# Shaping a minibinder against an AlpA family protein

A phenylalanine stands on a helix of the target, an AlpA family phage regulatory protein, amid aliphatic and charged side chains. A 74-residue minibinder lays two helices across this site.

Target sequence: MTNEDVFRTRYVTAGEVQKRVRVSRAAISNAVKLGKFPKPLDLDEVISIWNREDVEQAIRDWAKAVETRRK

Starting binder: DDDDDDDDDDDARNDAKDWKKNIKIDEEYHGILAEAFVEAIKIVASSGESSDDAITKAFVKIAKEYIKEKRKKQ

Predicted structure:
Amino acid sequence: MTNEDVFRTRYVTAGEVQKRVRVSRAAISNAVKLGKFPKPLDLDEVISIWNREDVEQAIRDWAKAVETRRK
Amino acid sequence: DDDDDDDDDDDARNDAKDWKKNIKIDEEYHGILAEAFVEAIKIVASSGESSDDAITKAFVKIAKEYIKEKRKKQ
């Protein structure tokens, strides 16, 4: 298991959120501002990551809501 | 009902170019973030601390420094 694999088991990136939920980066930022989605770690504005345990359920719930609305 | 309105109002539609760009950015930084995480674990362990909060705080500090260095070398 590489260092990269270990990192991915603990943290979620904005790219992963976008792929799994199928929303834009702007939607993610807005959801965070409104308190609908957990705040990412404060790493600078270059990249957003979250603790996976804190965000995994929110991702699953949001993805189902988006899929249901689109279908 | 309320959730639909927020999602619809963003220029956040499923823009394939936008999420692919973020995936590429993630890959660009993934290596230095993984290194920062390992370093944070080492620092916290050497101090006798093992809490998840301590590791996260160390990681954030180290990661910010690594990101700055990477951007300046570009």

All structures and outcomes here come from computation, and binding was never measured. Each round mutates the baseline, the best design so far.

## Round 1

What follows from H to M at position 30 and D to P at position 52? Binder H30 packs on target E4, F7 and R8 and hydrogen-bonds to R8; binder D52 forms a salt bridge with target R10.

Prediction: The modelled interface improves, making this the baseline. M30 keeps E4 and F7, P52 only grazes R10, and binder T56 gains a hydrogen bond to target N51. Greasy methionine may suit F7's ring, though neither mutation is tested alone.

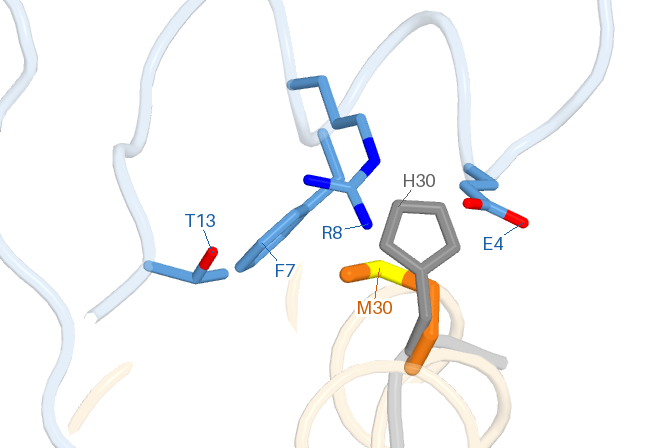
H to M at position 30 (old side chain gray, new orange), with target E4, F7, R8 and T13 in blue. Throughout, dashed lines are the polar contacts of just the one model drawn; the discussion ignores those that don't recur across predictions.

## Round 2

How do D to P at position 9 and F to L at position 59 fare? Binder D9, in a loop, has no lasting contact; F59, on helix 2, lies against target F7, Y11 and L41.

Prediction: Predicted affinity holds level, and the baseline stays. P9's backbone hydrogen-bonds to target R70, while L59 retains only Y11. Leucine may be an adequate hydrophobic substitute, or the effects may cancel.

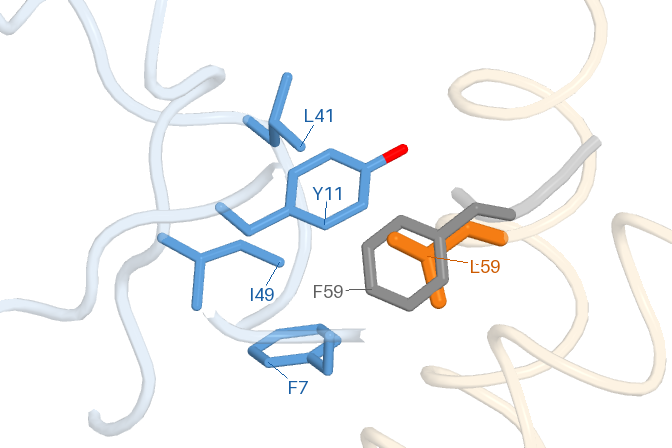
F to L at position 59, with target F7, Y11, L41 and I49.

## Round 3

What about A to H at position 34 with F to A at position 59? Binder A34 touches target N3, and F59 meets target F7, Y11 and L41.

Prediction: A large predicted loss, with no reliable binding pose; both are discarded. Alanine probably leaves a hydrophobic gap that leucine partly fills, and histidine may crowd the target's helix.

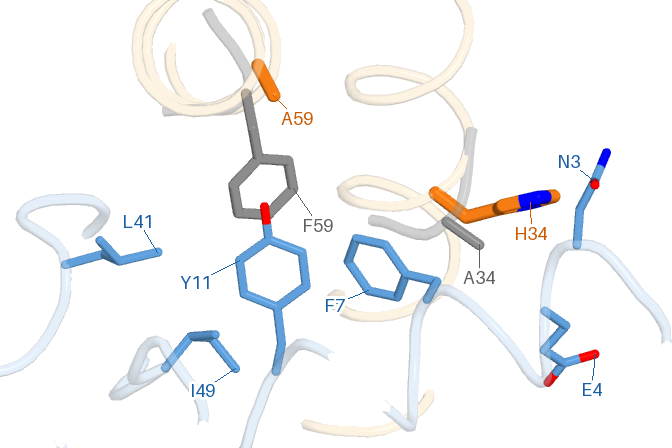
A to H at position 34 and F to A at position 59, with target N3, F7, Y11 and L41.

## Round 4

What comes of D to G at position 15 and N to D at position 22? Binder D15 rests on target R22 and V23; N22 hydrogen-bonds to target Q18 and R25.

Prediction: The pair is predicted to be neutral and is dropped. G15 only brushes the target. D22 holds Q18 and forms a salt bridge with R25, perhaps offset by binder D18 losing its hydrogen bond to Q18.

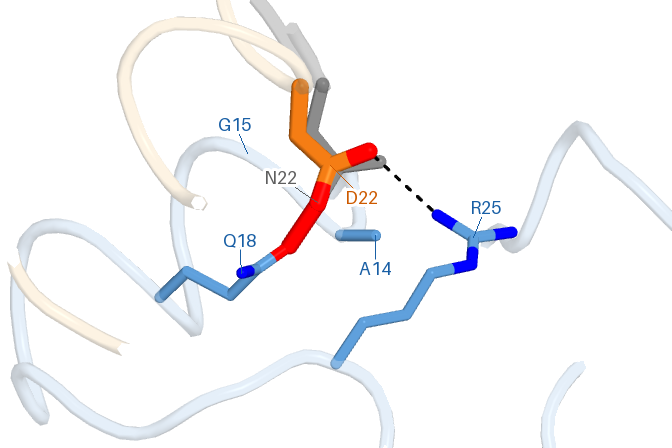
N to D at position 22, with target Q18 and R25.

## Round 5

Does D to E at position 5 matter? Binder D5, in a loop, skims target R69.

Prediction: The modelled interface is essentially unchanged, so D5 stays. E5 finds no stable partner, suggesting that this position contributes little.

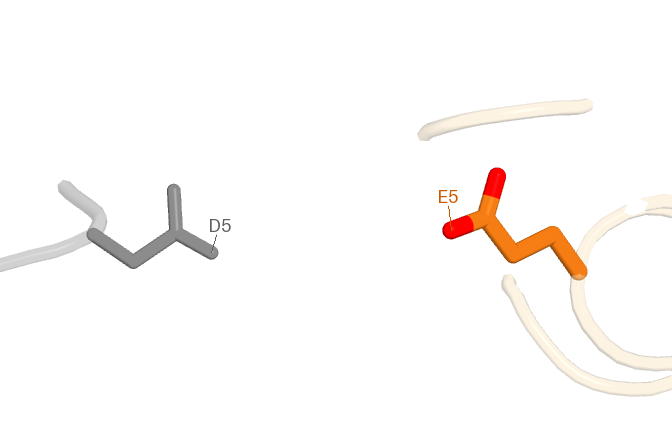
D to E at position 5, with the old binder overlaid on the new pose and no target residue close enough to draw.

## Round 6

How do D to F at position 10 and N to T at position 22 compare with the baseline? Binder D10 has no regular partner; N22 hydrogen-bonds to target Q18 and R25.

Prediction: Predicted affinity rises, and both carry forward. T22 preserves those bonds and adds packing on target A14 and G15, plausibly through its methyl group. F10 makes no steady contact here, but its share cannot be separated.

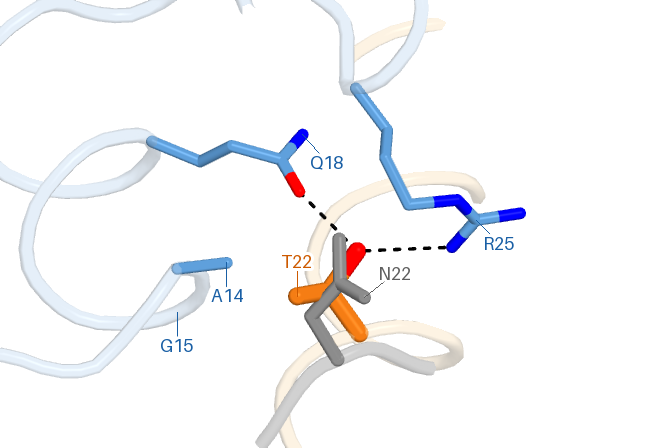
N to T at position 22, with target A14, G15, Q18 and R25.

## Round 7

What does F to Y at position 37 do? Binder F37, on helix 1, nestles among target V6, F7, R10 and Y11.

Prediction: Predicted binding hardly moves, and F37 remains. Y37 touches the same residues, so the ring seems to do the work.

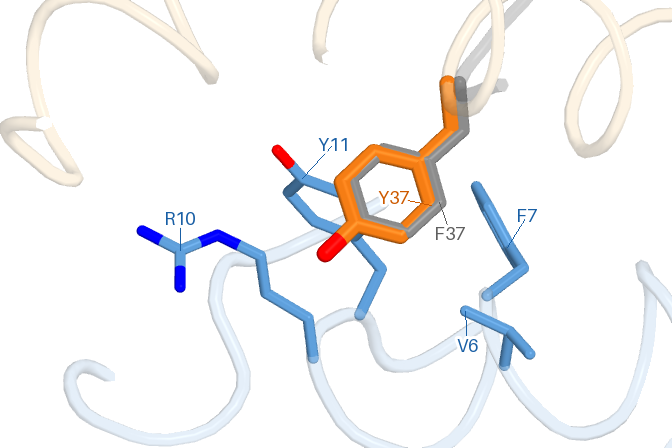
F to Y at position 37, with target V6, F7, R10 and Y11.

## Round 8

What happens with T to Q at position 22 and Y to G at position 29? Binder T22 hydrogen-bonds to target Q18 and R25; Y29 covers target V46 and I47.

Prediction: The modelled interface deteriorates sharply, and both are rejected. Q22 still packs but loses both bonds, and G29 loses its contacts. Glutamine may be too long, while glycine uncovers a hydrophobic patch and could loosen helix 1.

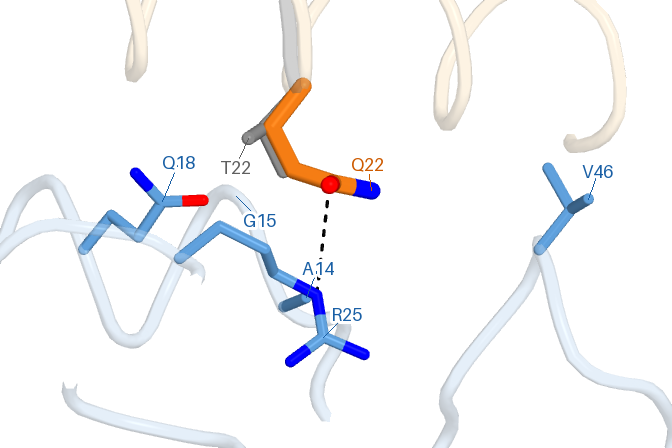
T to Q at position 22, with target A14, G15, Q18 and R25.

## Round 9

How about A to V at position 34 and I to S at position 67? Binder A34 meets target N3, and I67 leans on target D44.

Prediction: Neither a predicted gain nor a loss, so the baseline stands. V34 also reaches target E4 and F7, and S67 hydrogen-bonds to D44. Binder R71 loses its salt bridge to D44, possibly cancelling those additions.

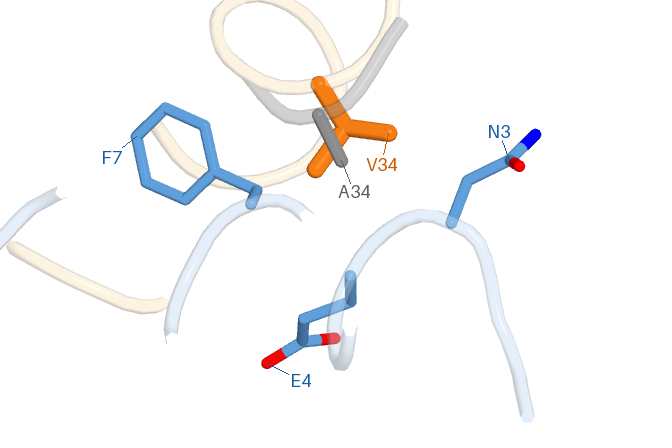
A to V at position 34, with target N3, E4 and F7.

## Round 10

What is the effect of K to T at position 21? Binder K21 lies against target R25, positive beside positive.

Prediction: The mutation is predicted to be neutral and is set aside. T21 scarcely reaches R25; reduced repulsion may balance lost packing.

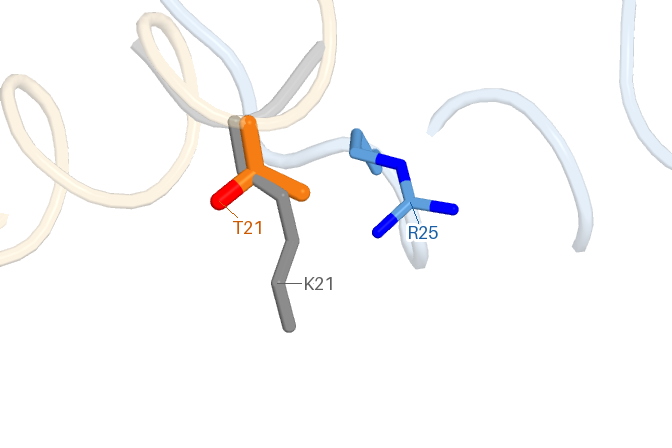
K to T at position 21, with target R25.

## Round 11

Where do L to E at position 33 and K to R at position 64 lead? Binder L33 packs on target F7 and I49. K64 touches target L43 and grips D42 by a salt bridge and a bond to its backbone.

Prediction: Predicted affinity falls steeply, with no trustworthy pose, and neither is kept. Arginine preserves the charge, so burying glutamate among hydrophobic residues is the likelier cause.

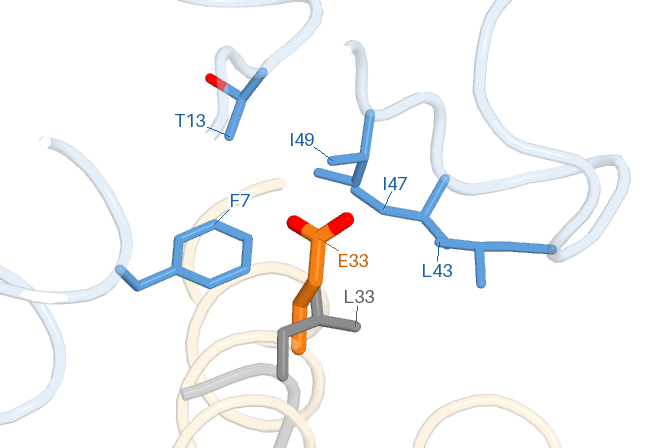
L to E at position 33, overlaid on the earlier pose, with target F7, I47 and I49.

## Round 12

What does V to A at position 60 bring? Binder V60, on helix 2, contacts target L41 and L43.

Prediction: This is predicted to diminish binding, so V60 stays. A60 reaches only L41. Binder F59 picks up target L43 and I49, but binder L33, T56 and K64 lose contacts. Valine's bulk apparently helps seat the helix.

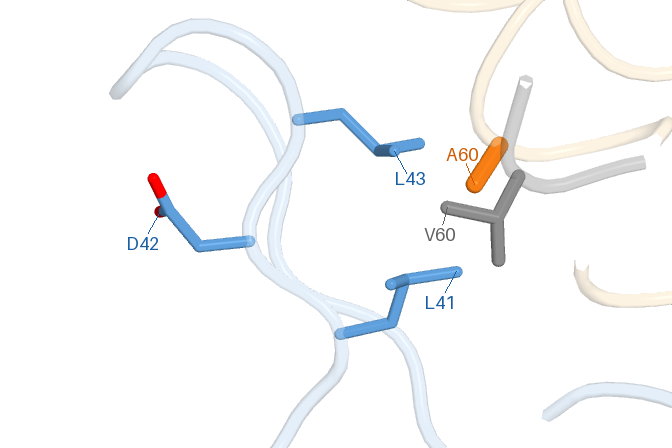
V to A at position 60, with target L41, D42 and L43.

## Round 13

And L to E at position 33 with K to D at position 64? Binder L33 sits on target F7 and I49, while K64 pairs with target D42.

Prediction: The combination is predicted to be strongly deleterious and is discarded. No dependable pose emerges. Glutamate is again suspect, though never tested alone, and D64 would probably repel D42.

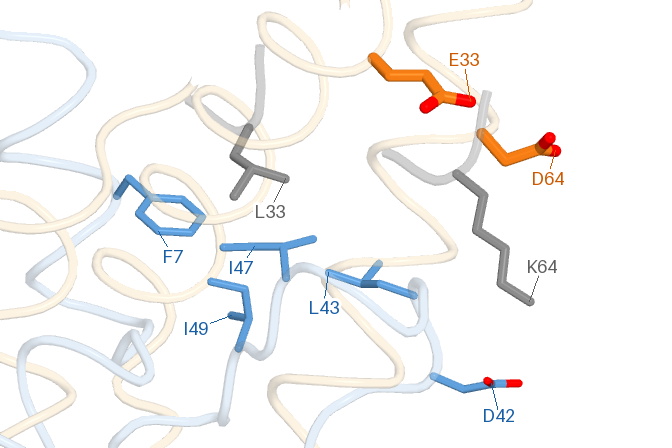
L to E at position 33 and K to D at position 64, overlaid on the earlier pose, with target F7, D42 and I49.

## Round 14

What results from D to G at position 15 and D to R at position 18? Binder D15 grazes target R22, V23 and S24. D18 hydrogen-bonds to target Q18 and R25's backbone, and forms a salt bridge with R25.

Prediction: A predicted loss leaves the baseline in place. Neither new residue holds a contact, and binder T22 loses its bond to R25. Since G15 was tolerated in round 4, charge reversal beside R25 is the likelier explanation.

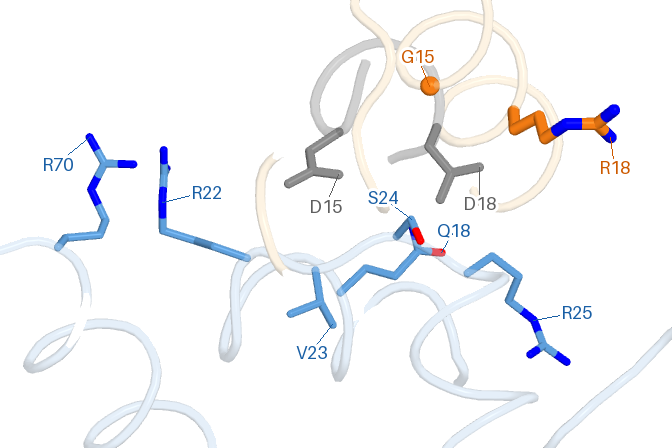
D to R at position 18 and D to G at position 15, with target Q18, R22, S24 and R25.

## Round 15

How does W to Y at position 19 fare? Binder W19, on helix 1, rests on target Q18 and R22.

Prediction: The mutation is predicted to boost binding and joins the baseline. Y19 packs on target G15, Q18 and K19, where a smaller ring may fit better. Amid other shifts, binder L33 gains target I47, and K64 replaces R71 in a salt bridge with target D44.

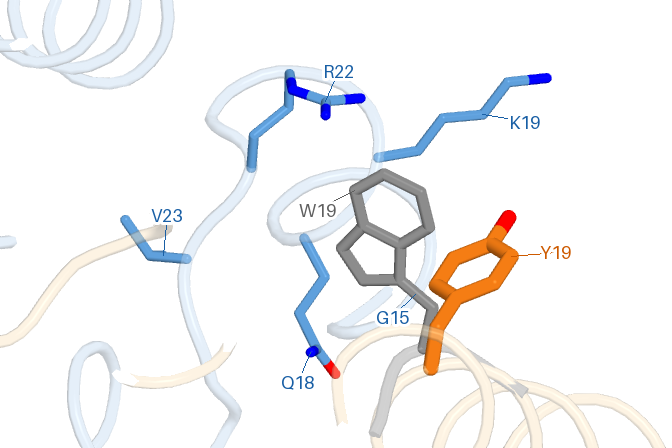
W to Y at position 19, with target G15, Q18, K19 and R22.

## Round 16

What follows from D to N at position 8 and R to H at position 71? Binder D8 forms a salt bridge with target R70; R71 just brushes target V46.

Prediction: The pair is predicted to be beneficial and is kept. N8 has no lasting contact, while H71 packs on V46. That packing may help, but the contacts do not clearly explain the result.

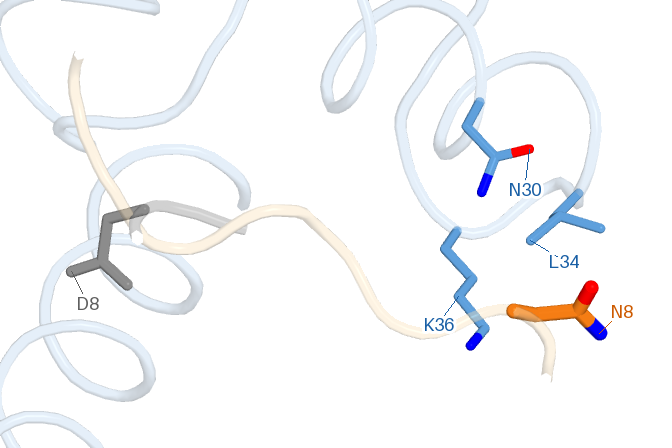
D to N at position 8, with the old binder overlaid on the new pose, and target N30, L34 and K36.

## What does this target want?

The round 16 design is the best overall, with a confidently modelled interface and a large predicted gain over the start. It carries N8, F10, Y19, T22, M30, P52 and H71, with F10 now touching target W62.

Final binder: DDDDDDDNDFDARNDAKDYKKTIKIDEEYMGILAEAFVEAIKIVASSGESSPDAITKAFVKIAKEYIKEKHKKQ

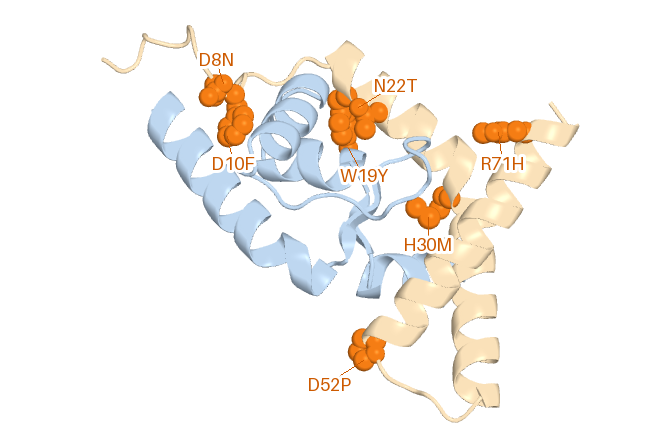
The final complex, target pale blue and binder pale orange, with side chains that differ from the start as orange spheres.

The predictions favor hydrophobic binder residues around target F7: M30, L33, an aromatic at 37 and a sizeable side chain at 59. Binder Y29 covers target V46 and I47, and V60 fits against L41 and L43.

Around target Q18 and R25, they favor an acid at binder position 18, tyrosine over tryptophan at 19, and a short hydrogen-bonding residue at 22. Binder K64 complements target D42 and D44.

They disfavor alanine at binder position 60. Judging from paired mutations, they also argue against charge at 33, charge reversal at 18 or 64, and stripping the large side chains from 29 or 59.